A nanobody against a copper amine oxidase-like N-terminal domain, one change at a time

Our target is a copper amine oxidase-like N-terminal domain-containing protein from Sporotomaculum syntrophicum, possibly just one domain of it: MLFSNIRVVVDGALLLDTDEPFLLNGRVYVPLRTVAEALDKEVAWQDNLVLIGSGKQGLLLPYLAPPSVHGVNWRVGESQVNGTVYEQGFHVVGMKGWKEADMTFNVGQKYIKEISGSIALDDGNKENVQPVKVKIMLDKEIIWQGTLKSGQKPIPITIKPAVKSRQIIVQMDNLAETRIDFIGFKAKY

Our starting binder is a nanobody of 125 residues: QVQLVESGGGSVQAGGSLRLSCVASGDISSIDLVGWFRQAPGKEREGVAALRINLGSTYYADSVKGRFTVSLDNAKNTVYLQMNSLKPEDTALYYCAAVTKKNSIYDSFDSYSYWGQGTQVTVSA

Folding the sequences together gives this model.
Amino acid sequence: MLFSNIRVVVDGALLLDTDEPFLLNGRVYVPLRTVAEALDKEVAWQDNLVLIGSGKQGLLLPYLAPPSVHGVNWRVGESQVNGTVYEQGFHVVGMKGWKEADMTFNVGQKYIKEISGSIALDDGNKENVQPVKVKIMLDKEIIWQGTLKSGQKPIPITIKPAVKSRQIIVQMDNLAETRIDFIGFKAKY
Amino acid sequence: QVQLVESGGGSVQAGGSLRLSCVASGDISSIDLVGWFRQAPGKEREGVAALRINLGSTYYADSVKGRFTVSLDNAKNTVYLQMNSLKPEDTALYYCAAVTKKNSIYDSFDSYSYWGQGTQVTVSA
Repeated sequence: MLFSNIRVVVDGALLLDTDEPFLLNGRVYVPLRTVAEALDKEVAWQDNLVLIGSGKQGLLLPYLAPPSVHGVNWRVGESQVNGTVYEQGFHVVGMKGWKEADMTFNVGQKYIKEISGSIALDDGNKENVQPVKVKIMLDKEIIWQGTLKSGQKPIPITIKPAVKSRQIIVQMDNLAETRIDFIGFKAKY
Repeated sequence: QVQLVESGGGSVQAGGSLRLSCVASGDISSIDLVGWFRQAPGKEREGVAALRINLGSTYYADSVKGRFTVSLDNAKNTVYLQMNSLKPEDTALYYCAAVTKKNSIYDSFDSYSYWGQGTQVTVSA
């Protein structure tokens, strides 16, 4: 760490009452909380994530609670549907040998105000994928279900359960090795 | 940390039954899913059965549906794999594995983070 009397100016105002910034490997490191608060953003810590200003925008489901999965691999990242690239979301890909699959987000009795985003089959799928059935549940209650078919536009989902729940569960049937995109798929709490 | 120990393997004639046990210890409350896997010589490891701890849902590979049953004994922290109507093609080293509630926030890489040492099942014609 190299201290060189570095100061931080936020929106034209010099930050006061902050830990001194430092250099490391050619990069400047600044006190996050002080800078974020000067920009009127809240800072929180959750499951090895530093969250800045996330309260009203909601969180992608994996950031709200890392999922445990069966029958799929998953990843946060961009997707492409009908030639359009969507930069934020996550996807699943069905694993060989399993027809039924799930993602389970253990939210620990968290109040779930809204779940929203879009769901689609990715352009990387083969042309003749079979329809995939999807259910979204809060604990044992189905809050959305549908069937995804080749060539469809992303299906918008907006659900306002306004309840506490232990788990958000995505169940998938007839998935095979199909990729499903959860575009901007977030929960507000 | 979670530790998993399998037992119950052995040799049996085709049509016979075996019950495998997977005893969990350590941070047991963190376990969300237990899976059974098998690997025959010269083949890739494959999933056999899985059980969700809290929801109780069970999943089976098509090759074992109707013959194998996975179950949980909470009092003994043990997941069982009851294998009935065994066939020579069921011969393999069987592993149990666990997924904990605190997983990666980016992808499913290393989803099954804890593995047992394996127990051998041999089915003779």

The site is built largely from the target's strands, which supply Ser68, His70, Trp74, Arg75 and Asp102, with Tyr63 in a helix and Pro66 and Trp98 in loops. All three of the nanobody's binding loops, CDR1, CDR2 and CDR3, reach it. We number residues sequentially along each chain, without an antibody numbering scheme. Every structure here, and every rise, fall or tie in binding, comes from computation rather than measurement. We compare each mutant with the parent sequence, meaning the best design up to that point.

We begin with D107E in CDR3, where the binder's Asp107 lies against the target's Arg75 and forms a salt bridge with it. This change is predicted to favor binding, and it enters the parent sequence. Yet the longer glutamate holds no lasting contact with the target. Around it, the binder's Tyr106 and Ser108 give up hydrogen bonds, while its Ile105, Ser111 and Tyr112 pick up the target's Trp74, Val69 and His70, respectively. The benefit may come from the loop settling differently, and the original salt bridge appears dispensable.

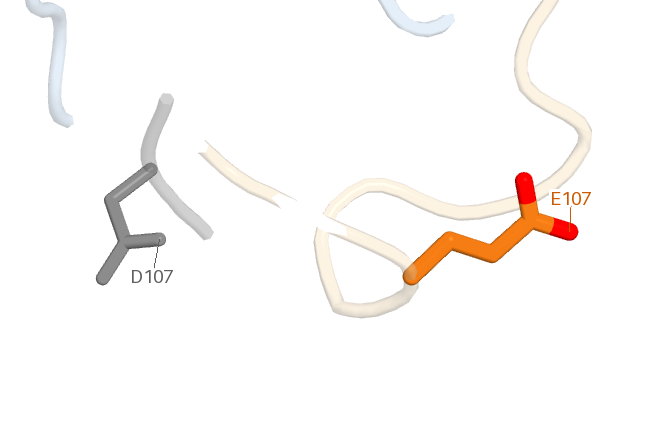
D107E with the old binder laid onto the new pose, the old side chain gray and the new one orange; target residues, blue in these close-ups, are too distant to be drawn here. Dashes in these pictures mark polar contacts in a single prediction; the text goes by what most predictions agree on, which may be fewer bonds.

Next door is Y106K. In the parent sequence, the binder's Tyr106 has no persistent partner on the target. According to the prediction, this mutant binds far better, so we carry it forward. Lysine finds no partner either. The binder's Ser108, however, now nestles against the target's Pro67 and Trp74 and hydrogen-bonds to the tryptophan through its backbone, while the new contacts of binder Ser111 and Tyr112 fade. Perhaps a flexible, water-loving side chain lets CDR3 sit more comfortably, but direct contacts do not explain so large an effect.

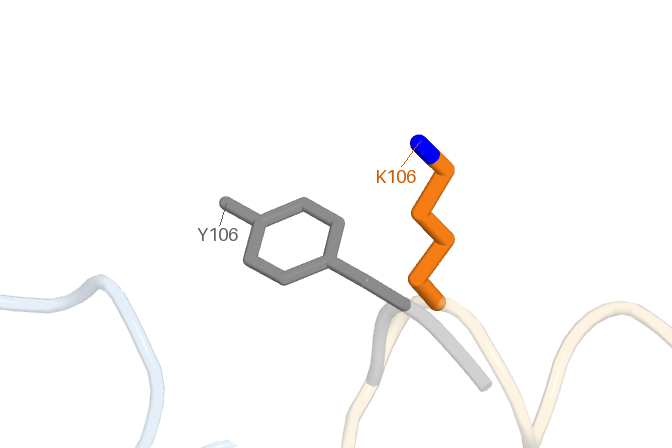
Y106K in close-up, with no target residue near enough to be drawn.

Over in CDR2, N54L replaces an asparagine that hydrogen-bonds to the target's Arg166. Our model estimates that this boosts binding, and Leu54 joins the parent sequence. The leucine rests against the target's Arg166 and Gln167, and the binder's neighboring Leu55 moves from target Ile169 to Asp139. Remember that arginine and glutamine have nonpolar stems beneath their polar tips. Covering those stems is plausibly worth more than a hydrogen bond that must compete with water.

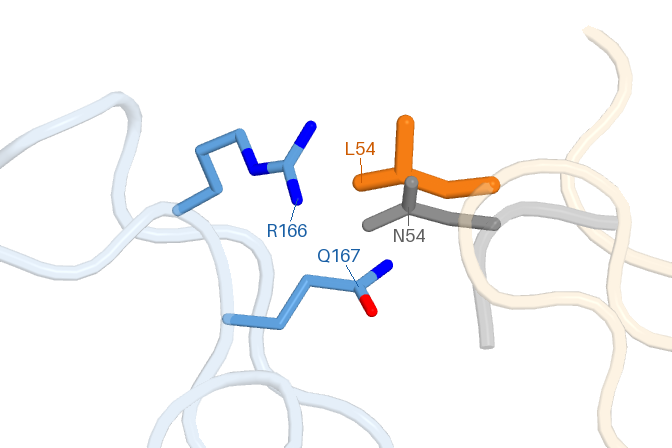
N54L beside the target's Arg166 and Gln167.

Back in CDR3, consider K102W. The binder's Lys102 lies along the target's Pro66 and Ser68. Tryptophan here is predicted to disfavor binding strongly, and we keep the lysine. The large ring system makes no stable contact, and the binder's Ile105 loses its touch on target Pro62. A slender, flexible chain can probably follow this surface in a way that a rigid ring cannot.

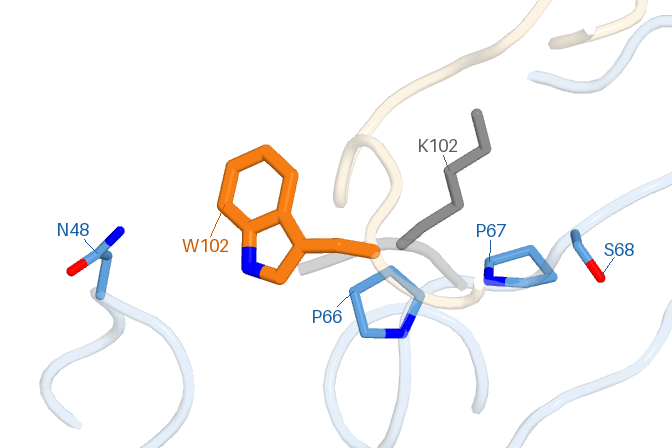
K102W with the target's Asn48, Pro66, Pro67 and Ser68.

Y59N changes a well-connected CDR2 residue. The binder's Tyr59 sits against the target's His70, Glu100 and Asp102, and hydrogen-bonds to Asp102 and Gln171. The prediction is that this mutant binds far worse than the parent sequence, so tyrosine stays. Asparagine does find partners on the target, bonding to His70 and the backbone of Glu100 and touching Trp98. But it no longer reaches Asp102 or Gln171. The likely lesson is that this spot needs both the broad ring and the hydroxyl at its far end.

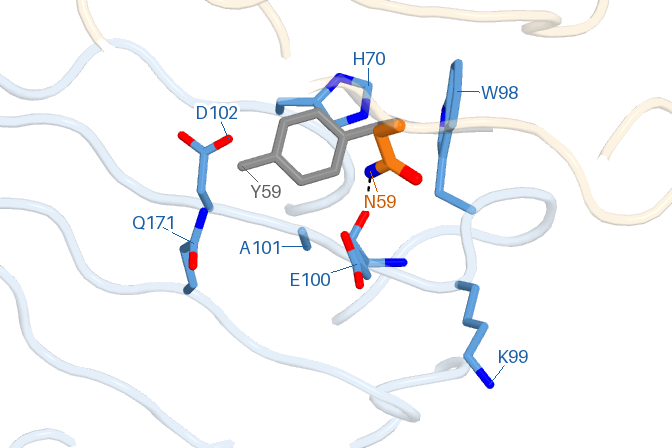
Y59N among target residues including His70, Trp98, Glu100, Asp102 and Gln171.

F109Y adds a hydroxyl to a CDR3 ring that leans on the target's Trp74 and Arg75. We estimate essentially no change in binding, and the parent sequence keeps phenylalanine. Tyrosine touches the same two residues, which suggests that the ring does the work. Notice also that the binder's Leu55 slips from target Asp139 back to Ile169, and its Tyr59 loses the bond to target Gln171. Since these shifts can accompany a neutral result, we should be slow to blame them for a loss.

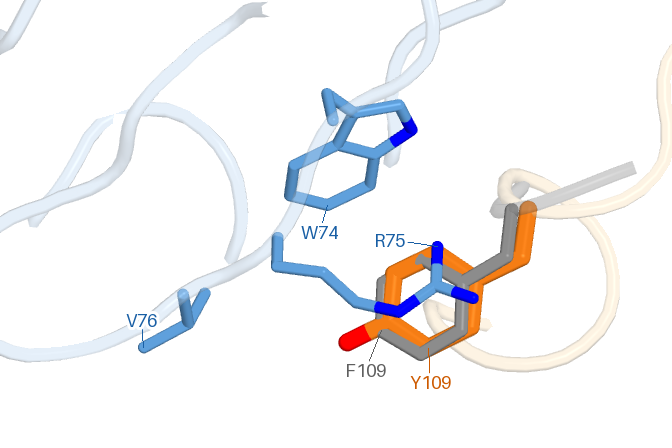
F109Y next to the target's Trp74, Arg75 and Val76.

Now take S108K. The binder's Ser108 tucks against the target's Pro66, Pro67 and Trp74, bonding to Trp74 through both backbone and side chain. This change within CDR3 is predicted to disfavor binding, and it is set aside. Lysine maintains none of those contacts. Presumably it is too long for the niche, and it lacks the serine's hydroxyl.

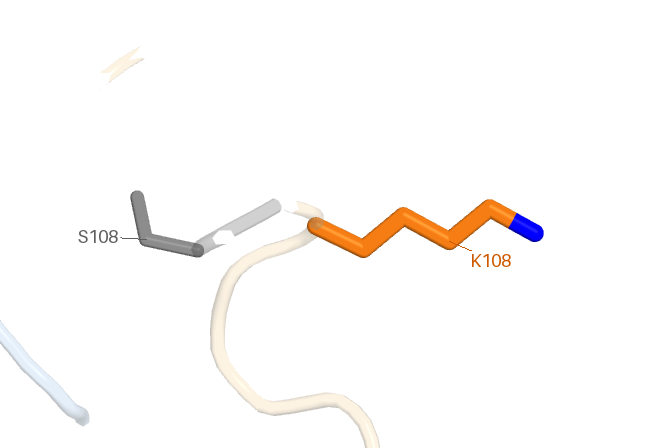
S108K with the old binder laid onto the new pose and no target residue close enough to be drawn.

With Y59R we return to the binder's tyrosine that spans the target's His70, Glu100 and Asp102. According to the prediction, this mutant binds far worse, and again we retain Tyr59. The model cannot place the mutant on the target with confidence, so we have no new contacts to interpret. A positive charge might seem a natural match for two acidic residues, but the result suggests that charge cannot stand in for the tyrosine's shape.

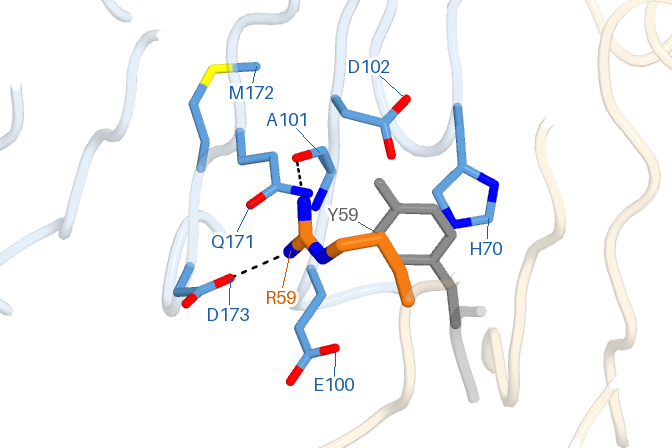
Y59R with target residues including His70, Glu100, Asp102 and Gln171.

K102F puts a single aromatic ring in place of the binder's lysine that runs along target Pro66 and Ser68. Our model estimates that this diminishes binding, though less severely than tryptophan, and the parent sequence stands. Phenylalanine also fails to settle on the target, and the binder's Leu33 loses contact with target His70. Both rings thus point toward a preference for a flexible chain, although we cannot separate the lysine's shape from its charge.

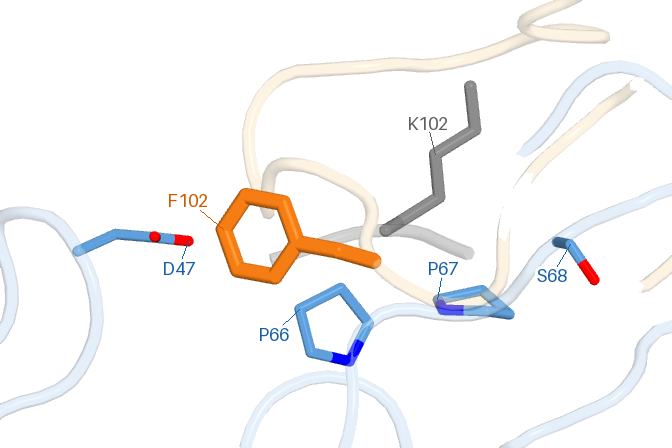
K102F with the target's Asp47, Pro66, Pro67 and Ser68.

In CDR1, D32G removes a side chain that touches the target's Ser68 and hydrogen-bonds to both Ser68 and Asn106. The change is predicted to disfavor binding heavily, so we do not adopt it. Glycine holds no steady contact, and the whole nanobody takes a different pose. The aspartate probably helps fix the binder's orientation, though glycine may also loosen the loop itself.

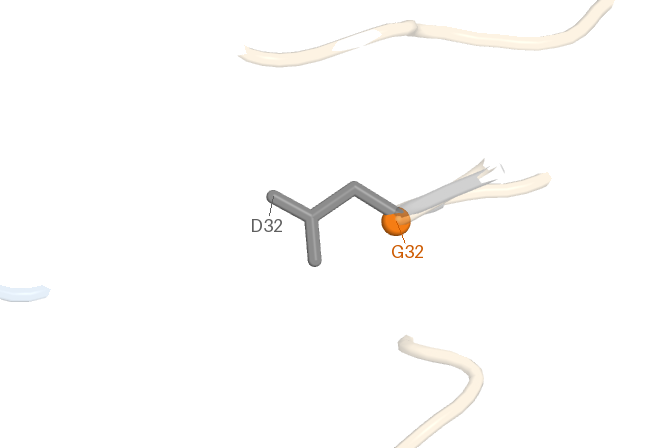
D32G with the old binder laid onto the new pose; no target residue lies near enough to appear.

I105F enlarges a hydrophobic residue in CDR3. The binder's Ile105 fits against the target's Pro62, Tyr63 and Trp74, and its backbone hydrogen-bonds to target Asp47. This mutant is predicted to bind far worse than the parent sequence, and isoleucine remains. Phenylalanine keeps those three packing partners and even adds the target's Leu49. But the bond to Asp47 goes, binder Lys102 leaves target Ser68, and binder Ser108 leaves both prolines it touched. The ring seems to win its extra contact by displacing the rest of the loop.

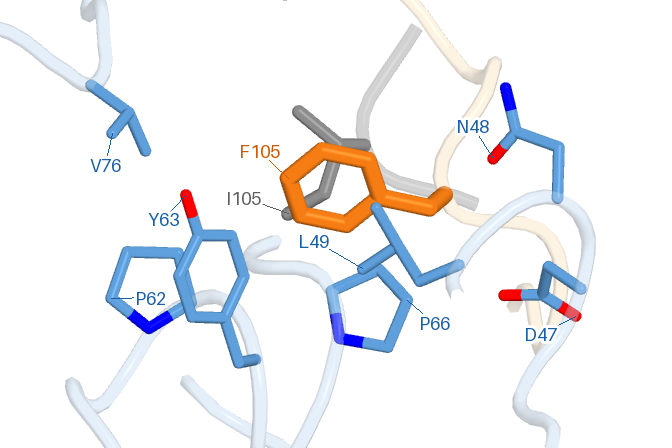
I105F among target residues including Asp47, Leu49, Pro62 and Tyr63.

S108V revisits the binder's serine beside target Pro66, Pro67 and Trp74. We estimate that it diminishes binding sharply, so it is not carried forward. Valine only grazes Trp74, with neither the hydrogen bonds nor the proline contacts. It has no hydroxyl, and its branch close to the backbone may crowd the niche. Why it fares worse than the longer lysine is not clear from the contacts.

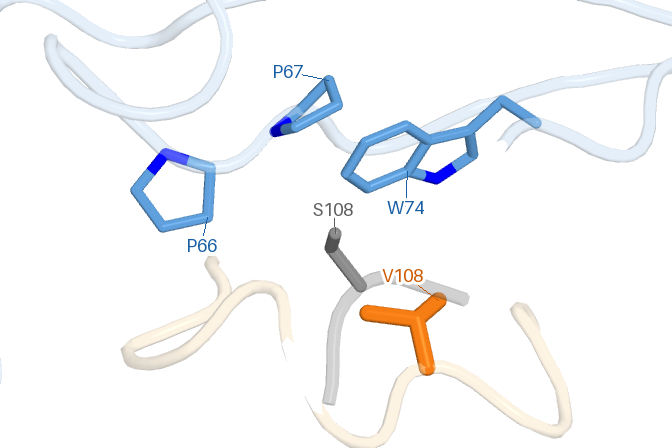
S108V facing the target's Pro66, Pro67 and Trp74.

S108T adds just a methyl group to that same serine, with its two proline neighbors and its bonds to target Trp74. This change is predicted to disfavor binding, though less than valine does, and Ser108 stays. Threonine still touches Trp74 and makes a backbone-to-backbone bond with it. However, the side-chain bond and proline contacts disappear, and the binder's Phe109 loses Trp74. Taken together, the three replacements suggest that a hydroxyl helps most on a side chain as small as serine.

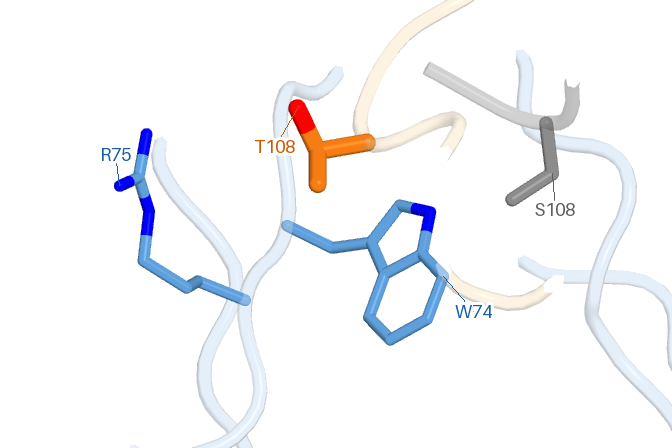
S108T near the target's Trp74 and Arg75, with the old binder laid onto the new pose.

A50E changes a CDR2 alanine that only brushes the target's His70 and Trp98. According to the prediction, this mutant binds far worse, and the parent sequence is unchanged. No reliable pose emerges, so any explanation is tentative. Glutamate may force bulk and charge into a tight space, not far from the target's acidic Glu100. Light contact need not mean spare room.

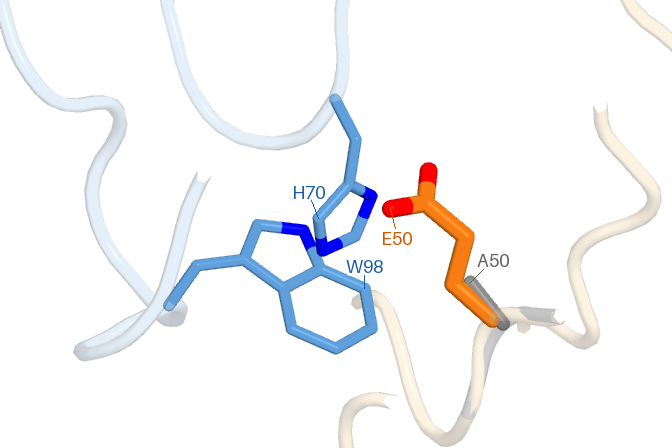
A50E shown with the target's His70 and Trp98.

L54S takes us back to the binder's leucine resting on target Arg166 and Gln167. Our model estimates that it greatly diminishes binding, so we keep leucine. Serine hydrogen-bonds to Gln167 but gives up the packing, and the binder's Asp32 loses its bonds to target Ser68 and Asn106. Asparagine and serine each offer a hydrogen bond here and each trails leucine, which supports the idea that nonpolar coverage matters more.

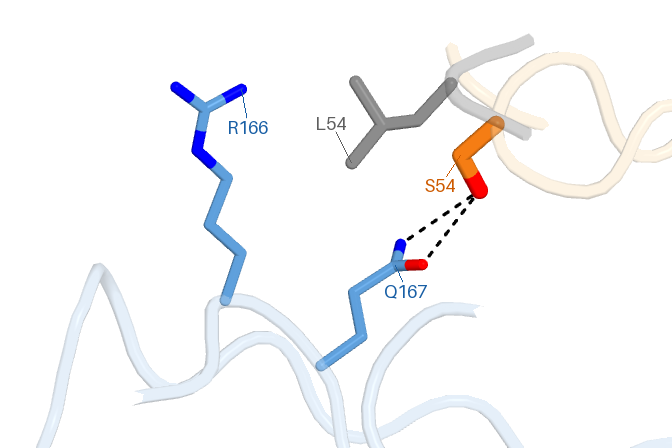
L54S beside the target's Arg166 and Gln167.

The best design overall therefore carries D107E, Y106K and N54L. It has a confidently modelled interface and is predicted to bind far better than the starting nanobody: QVQLVESGGGSVQAGGSLRLSCVASGDISSIDLVGWFRQAPGKEREGVAALRILLGSTYYADSVKGRFTVSLDNAKNTVYLQMNSLKPEDTALYYCAAVTKKNSIKESFDSYSYWGQGTQVTVSA

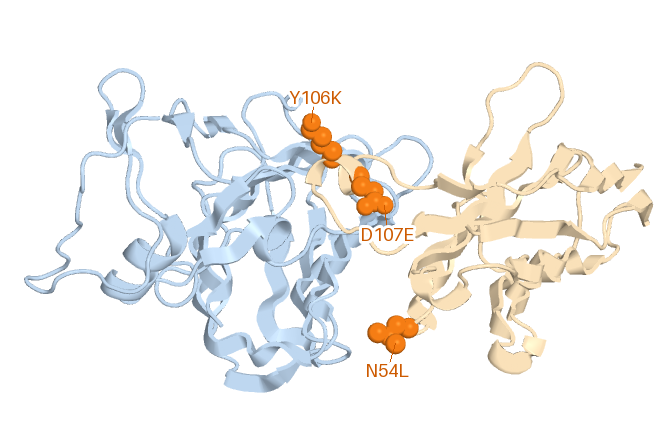
The whole final complex, with the target pale blue, the binder pale orange and the side chains that differ from the start as orange spheres.

So what does this target want from a binder? In CDR1 and CDR2, the predictions favor an aspartate at binder position 32 to bond with target Ser68 and Asn106, a tyrosine at 59 to span target His70, Glu100 and Asp102, and a leucine at 54 to cover target Arg166 and Gln167. Binder position 50 does better small and uncharged. The modelled interface also includes salt bridges from binder Arg52 to target Asp102 and from binder Asp62 to target Lys99, though no mutant tests them.

In CDR3, the predictions favor a close fit around the target's Trp74 and nearby prolines: a slender lysine at binder position 102, isoleucine at 105, a little serine at 108, and either phenylalanine or tyrosine at 109. Lysine at 106 and glutamate at 107 seem to help indirectly, without holding the target themselves. What they advise against is aromatic bulk at 102 or 105, a larger side chain at 108, glutamate at 50, a small polar residue at 54, and giving up the binder's Asp32 or Tyr59.